Interface replacements in a nanobody designed against a HicB-like antitoxin domain protein

Target, a HicB-like antitoxin domain-containing protein from Planctomycetota: MIRYKAGYKYVDGGVHAQVMDFPAAITCGQDLSEARRLLTVALLDVAETRLELGQSLPLPNPQVSDPEMDIEEPVYLHLSVSTEMEENLAGEIAS

Starting nanobody: EVQLVESGGGLVQAGGSLRLSCVASGITIEDSFMAWYRQPPGNERDWVATIFRSYTNYADSVKGRFTVSRDNAKNTLYLQMNSLEPEDTATYYCWDIRRAIWGQGTLVTVSS

Residues are numbered sequentially along each chain, not by an antibody scheme. The site centred on target strands bearing V11, H16, I26 and C28. Binder F33 (CDR1) and T50, F52 and Y55 (CDR2) gathered around target V11 and H16, while binder I97 and R98 (CDR3) covered target I26 to C28. Framework Y37 and W47 lay near target P23 and A24, and framework E44 and D46 paired with target R50. All structures and outcomes described here were computed from models of the interface, not measured.

(1) The starting nanobody served as the first working design and received F52G and Y55Q in CDR2. Both rings had touched target V11, and Y55 had also contacted target K9 and hydrogen-bonded to H16. This mutant was expected to bind far more weakly and was set aside. No reliable pose emerged; losing so much aromatic surface was a plausible cause, but the replacements could not be judged separately.

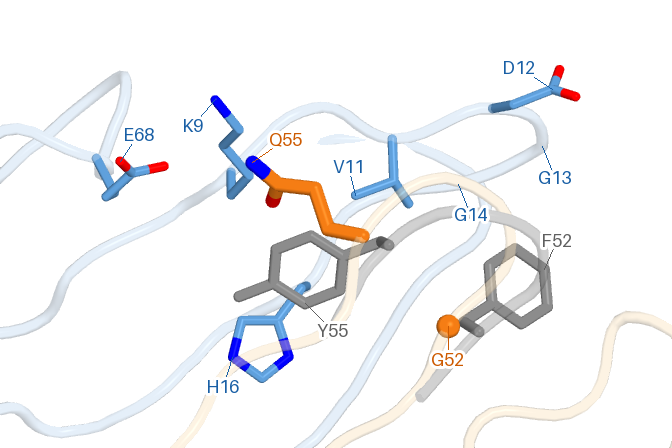
F52G and Y55Q laid onto the earlier pose near target K9, V11 and H16, with old side chains gray, new ones orange and target residues blue. The close-ups each come from a single predicted structure, whose polar contacts are dashed; the discussion ignores those that don't recur across predictions.

(2) I97V and R98L altered CDR3, where I97 had rested on target I26 and T27, and R98 had touched target C28 and formed a salt bridge with E34. The prediction was essentially no change from the working design, which was retained. V97 kept target T27 and L98 kept target C28, suggesting that the salt bridge was dispensable here.

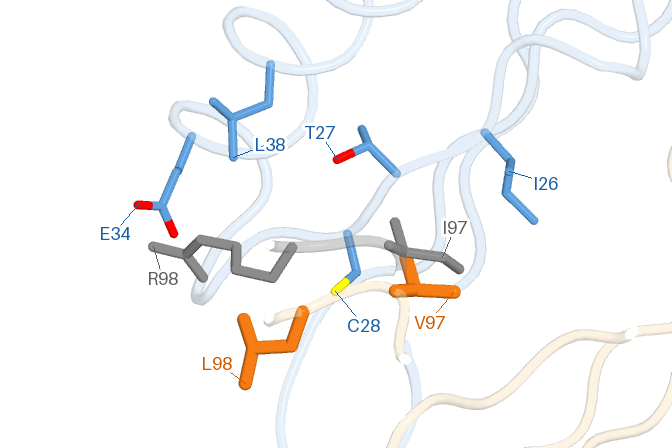
I97V and R98L beside target I26, T27, C28 and E34.

(3) F33K in CDR1 was combined with I97L. F33 had lain against target V11, H16 and C28, and I97 against target I26 and T27. The predicted effect was greatly reduced binding, and neither was kept. The complex could not be modelled with confidence. Placing a charge on a largely apolar patch may have been costly, although the leucine could also have contributed.

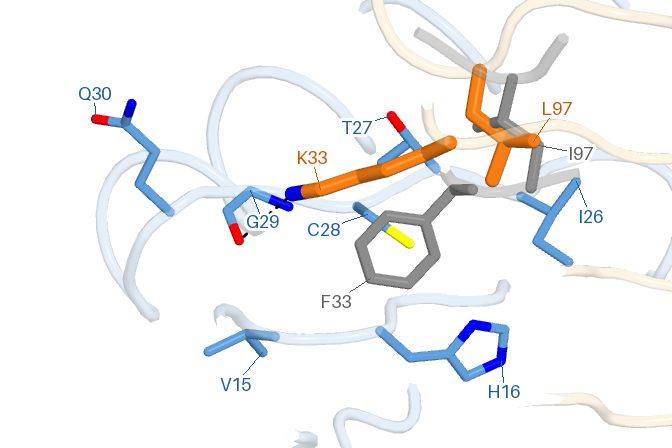
F33K and I97L near target H16, I26, T27 and C28.

(4) F52I and N57D changed CDR2, where F52 had contacted target V11 and N57 had only grazed target Q18 and D66. When they were introduced, the predicted complex was far weaker, and the mutant was dropped. Its pose was uncertain, so repulsion between the aspartate and target D66, or a poor fit of the branched isoleucine, remained conjecture.

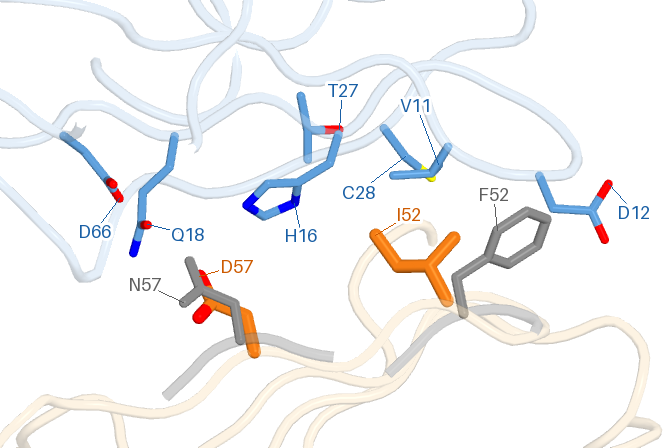
F52I and N57D near target V11, Q18 and D66.

(5) Y55R was paired with R98K. Y55 had engaged target K9, V11 and H16, and R98 target C28 and E34. The mutant was expected to bind much less tightly than the working design and was discarded. No dependable placement was found. Arginine beside target K9 may have exchanged ring packing for charge repulsion, though its effect was not isolated.

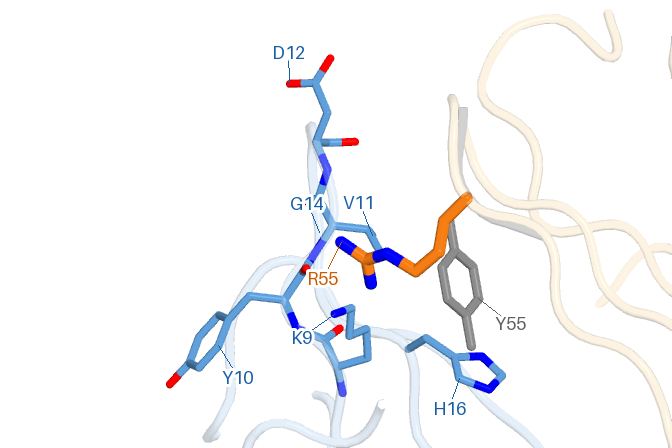
Y55R laid onto the earlier pose, with target K9, V11 and H16.

(6) F33W and F52L replaced two phenylalanines that had shared target V11, with F33 also reaching target H16 and C28. The prediction was a large improvement, and this mutant became the working design. W33 kept those contacts and added target G14 and V15, while L52 moved to target H16. Binder Y55 left target V11 and H16 for D66 and E68, and binder W95 met target I26. The broader indole plausibly covered the strand better, but this pair alone could not assign credit.

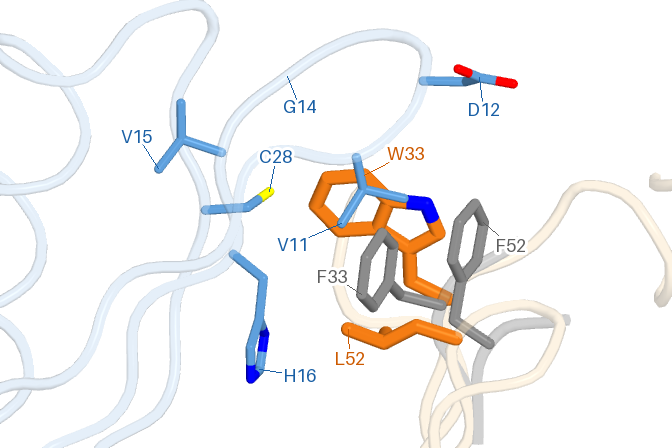
F33W and F52L, with the old binder laid onto the new pose, near target V11, G14, V15, H16 and C28.

(7) N57K in CDR2 accompanied A100R in CDR3. N57 had lightly touched target Q18 and D66, and A100 had no lasting contact. Binding was predicted to be enhanced, and both were carried forward. K57 formed salt bridges with target D66 and E68, and R100 with target D45, suggesting a benefit from charge complementarity at either or both positions. The backbone of binder R45 gained a hydrogen bond to target R50, and binder Y55 returned to target V11 and H16 as binder W33 lost them.

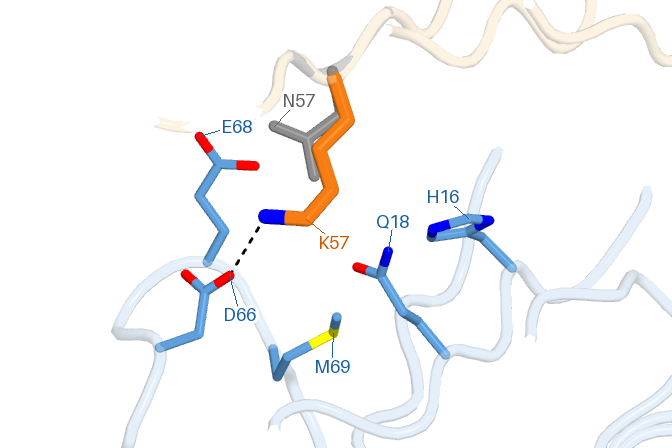
N57K, with the old binder laid onto the new pose, near target Q18, D66, E68 and M69.

(8) L52F restored the original residue where leucine had leaned on target H16. With this replacement the modelled complex was tighter, and the mutant became the working design. F52 covered target V11 and G13, binder W33 regained target V11 and H16, and binder T50 hydrogen-bonded to that histidine. The ring appeared to organise its neighbours better, implying that the gain in mutant 6 had come from the tryptophan.

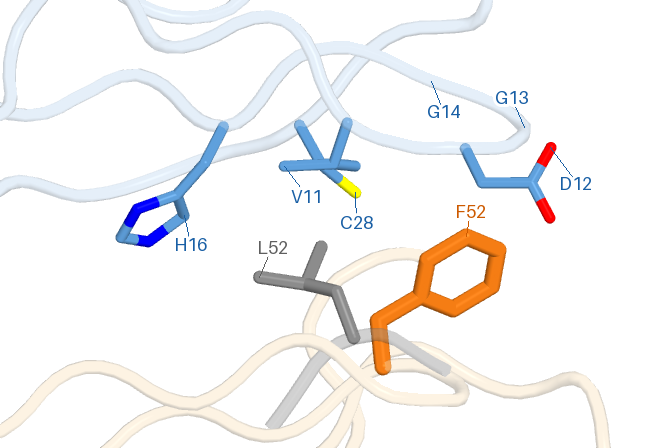
L52F beside target V11, G13 and H16.

(9) R53K exchanged a CDR2 arginine that had formed a salt bridge with target D12. The mutant was expected to bind about as tightly as the working design, so R53 stayed. K53 only brushed target D12 and G13. The ion pair evidently added little, perhaps because water competes for charges on a loop.

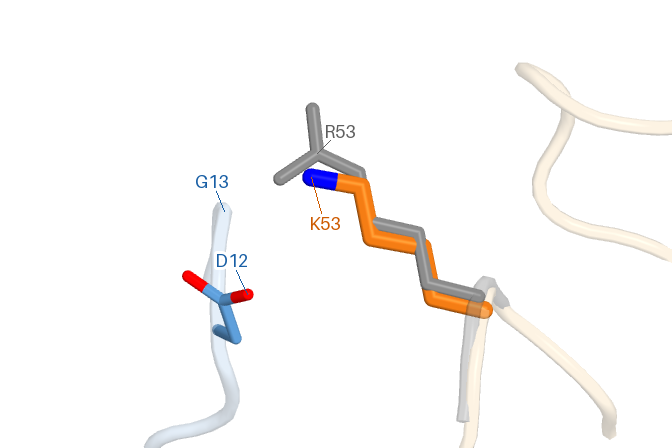
R53K beside target D12 and G13.

(10) F52E and R53H replaced the ring on target V11 and G13 and the arginine paired with target D12. The computed result was a regression, and the working design stood. E52 hydrogen-bonded to target H16 and H53 rested on target D12, but binder T50 and Y55 lost their hydrogen bonds to the target histidine. Glutamate may have displaced these partners while giving up apolar packing.

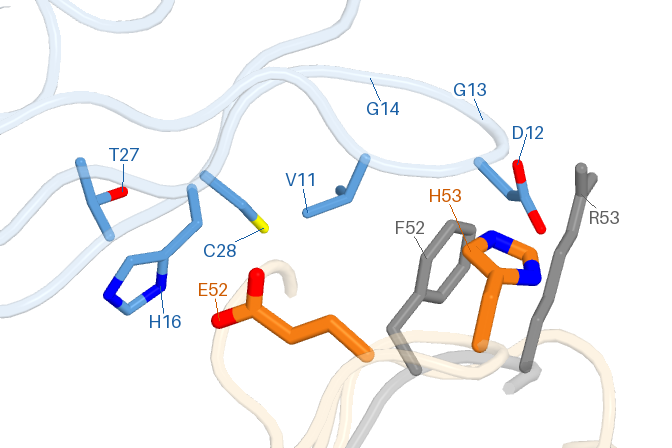
F52E and R53H near target V11, D12, G13 and H16.

(11) T50H and F52Y were made together in CDR2. T50 had packed against and hydrogen-bonded to target H16, and F52 had covered target V11 and G13. The prediction was sharply reduced binding, and both were rejected. The new residues kept the same contacts, although binder K57 lost its salt bridge to target E68. The contacts did not readily explain so large a decline.

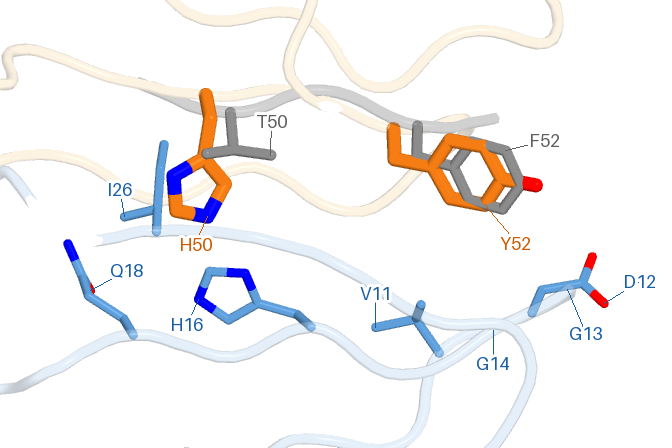
T50H and F52Y near target V11, G13 and H16.

(12) W33H was combined with R100V. W33 had spanned target V11, G14, V15, H16 and C28, whereas R100 by now only skimmed target V41 and A42. With both in place, the predicted complex was much weaker, and neither was adopted. H33 hydrogen-bonded to target H16 but packed only there and on C28, V100 had no stable partner, and binder T50 lost target H16. The smaller, more polar ring was the likelier cause, given the marginal position of R100.

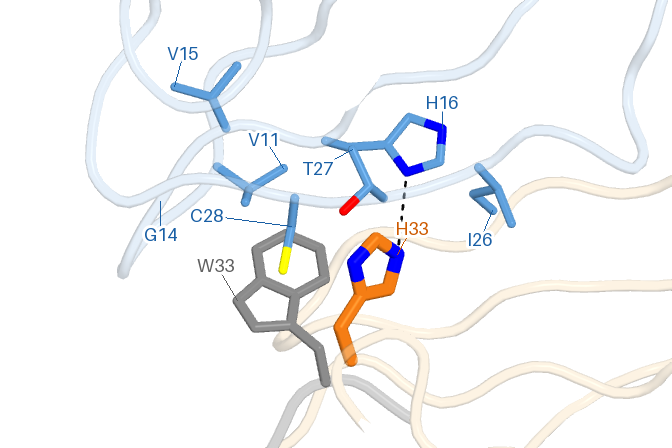
W33H beside target V11, G14, V15, H16 and C28.

(13) Y55I replaced the tyrosine that had lain on target K9, V11 and H16 and hydrogen-bonded to the last. Far weaker binding was expected of this mutant, and Y55 was retained. I55 still touched target K9 and V11 but not H16, and the contacts of binder W33, Y37 and R45 with target G14, I26 and R50, respectively, were lost. Hydrophobicity alone apparently could not substitute for the reach and hydroxyl of tyrosine.

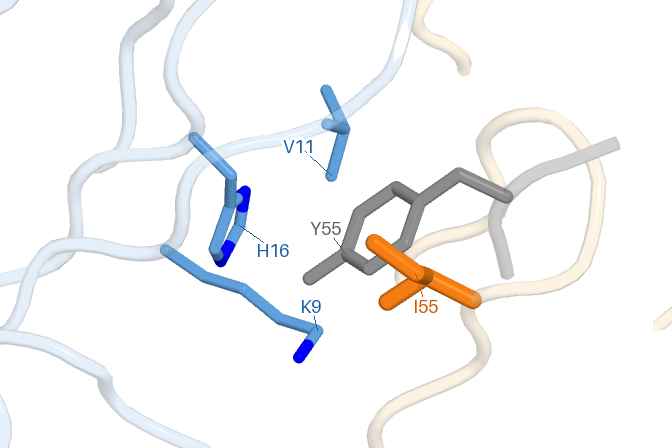
Y55I beside target K9, V11 and H16.

(14) Y55L and R100K changed the same tyrosine, on target K9, V11 and H16, and the arginine bordering target V41 and A42. The prediction was a large regression, leaving the working design unchanged. L55 kept the packing partners without the hydrogen bond, and K100 paired with target D45. Binder T50 and R98 lost hydrogen bonds to target H16 and C28, respectively. Together with mutant 13, this suggested that an aliphatic residue at binder position 55 fell short even when it reached the histidine.

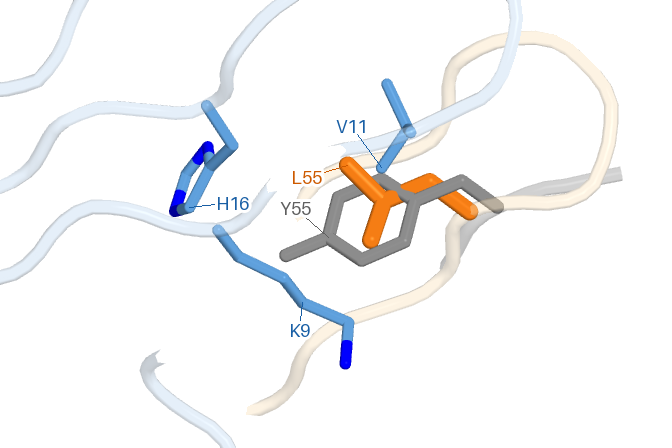
Y55L beside target K9, V11 and H16.

(15) R100Q alone removed the charge of the CDR3 residue at the edge of target V41 and A42. It was predicted to do little or nothing to binding, and R100 stayed. Q100 made no persistent contact. This pointed to N57K as the more probable source of the gain in mutant 7.

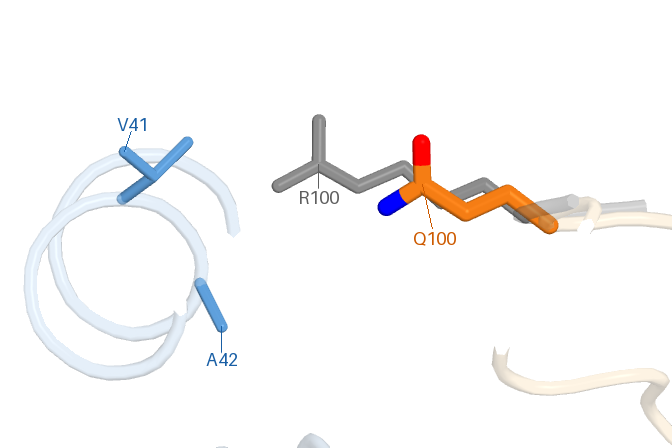
R100Q near target V41 and A42.

(16) R53G and Y55N shortened the partner of target D12 and the tyrosine on target K9, V11 and H16. When both were introduced, the modelled complex was far weaker, and the mutant was not kept. G53 made no steady contact, N55 scarcely reached target K9 and V11, and binder T50 lost its hydrogen bond to target H16. In light of mutants 9 and 13, losing the tyrosine probably mattered more.

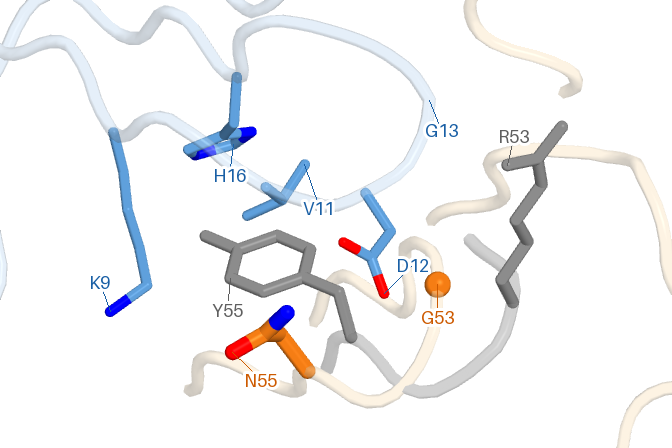
R53G and Y55N near target K9, V11, D12 and H16.

(17) F52V placed a small branched residue where the ring had covered target V11 and G13. The mutant was expected to bind more weakly than the working design, which kept F52. V52 made only glancing contact with target V11 and D12. Binder T50 and Y55 lost their hydrogen bonds to target H16, and binder K57 its salt bridge to target E68, again suggesting that phenylalanine helped to seat CDR2.

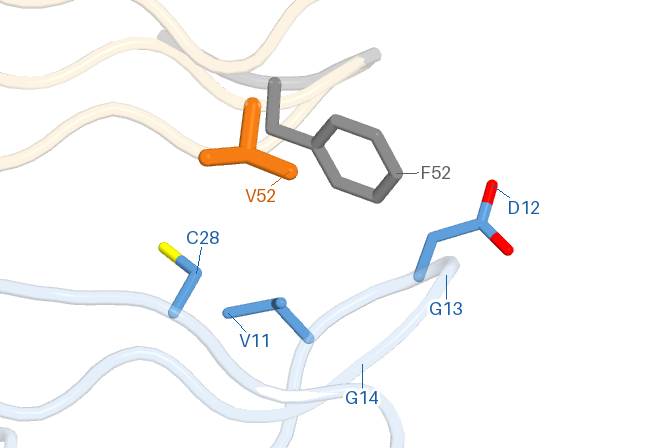
F52V beside target V11, D12 and G13.

(18) W33F reverted the CDR1 residue lying across target V11, G14, V15, H16 and C28. The computed outcome was a step down from the working design, and W33 was retained. F33 kept all of these except target V15, and binder R98 lost its hydrogen bond to the backbone of target C28. This single replacement supported a contribution from the tryptophan itself, probably through its larger surface.

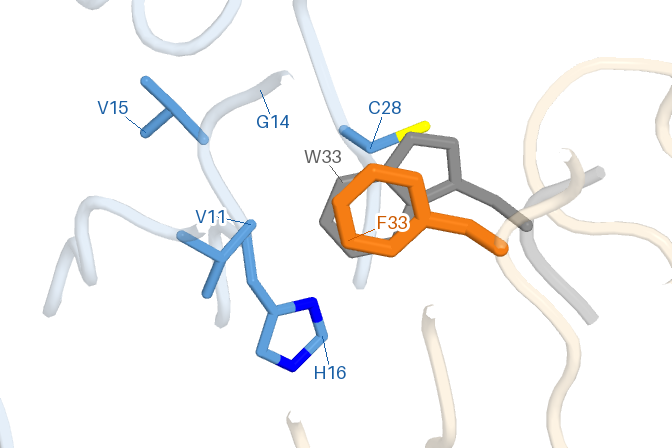
W33F beside target V11, G14, V15, H16 and C28.

The best design overall was mutant 8, which carried F33W, N57K and A100R. It had a confidently modelled interface and was predicted to bind far better than the starting nanobody.

Final design: EVQLVESGGGLVQAGGSLRLSCVASGITIEDSWMAWYRQPPGNERDWVATIFRSYTKYADSVKGRFTVSRDNAKNTLYLQMNSLEPEDTATYYCWDIRRRIWGQGTLVTVSS

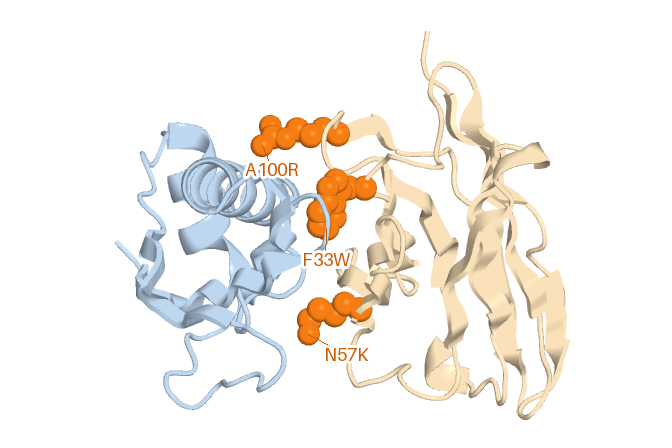
The final complex, with the target pale blue, the binder pale orange and the side chains that differ from the start as orange spheres.

Against this target, the predictions favoured an aromatic cluster around target V11 and H16: tryptophan at binder position 33 for broad coverage, phenylalanine at 52, and tyrosine at 55, with Y55 and the small T50 hydrogen-bonding to the histidine. They also appeared to favour lysine at binder position 57, opposite the acidic target D66 and E68. Binder W95, I97 and R98 covered target I26 to C28, although valine at 97 with leucine at 98 was tolerated in the starting design. Framework Y37, W47 and E44 to D46 completed the interface but were never varied, and the charge pairings at binder positions 53 and 100 seemed to matter little.

The predictions argued against smaller or aliphatic residues in the aromatic cluster. Mutants with charged or small polar residues there, or with the bulkier T50H and F52Y pair, also fared worse, though always as double replacements. New hydrogen bonds or peripheral salt bridges did not make up for a disturbed cluster in any of these models.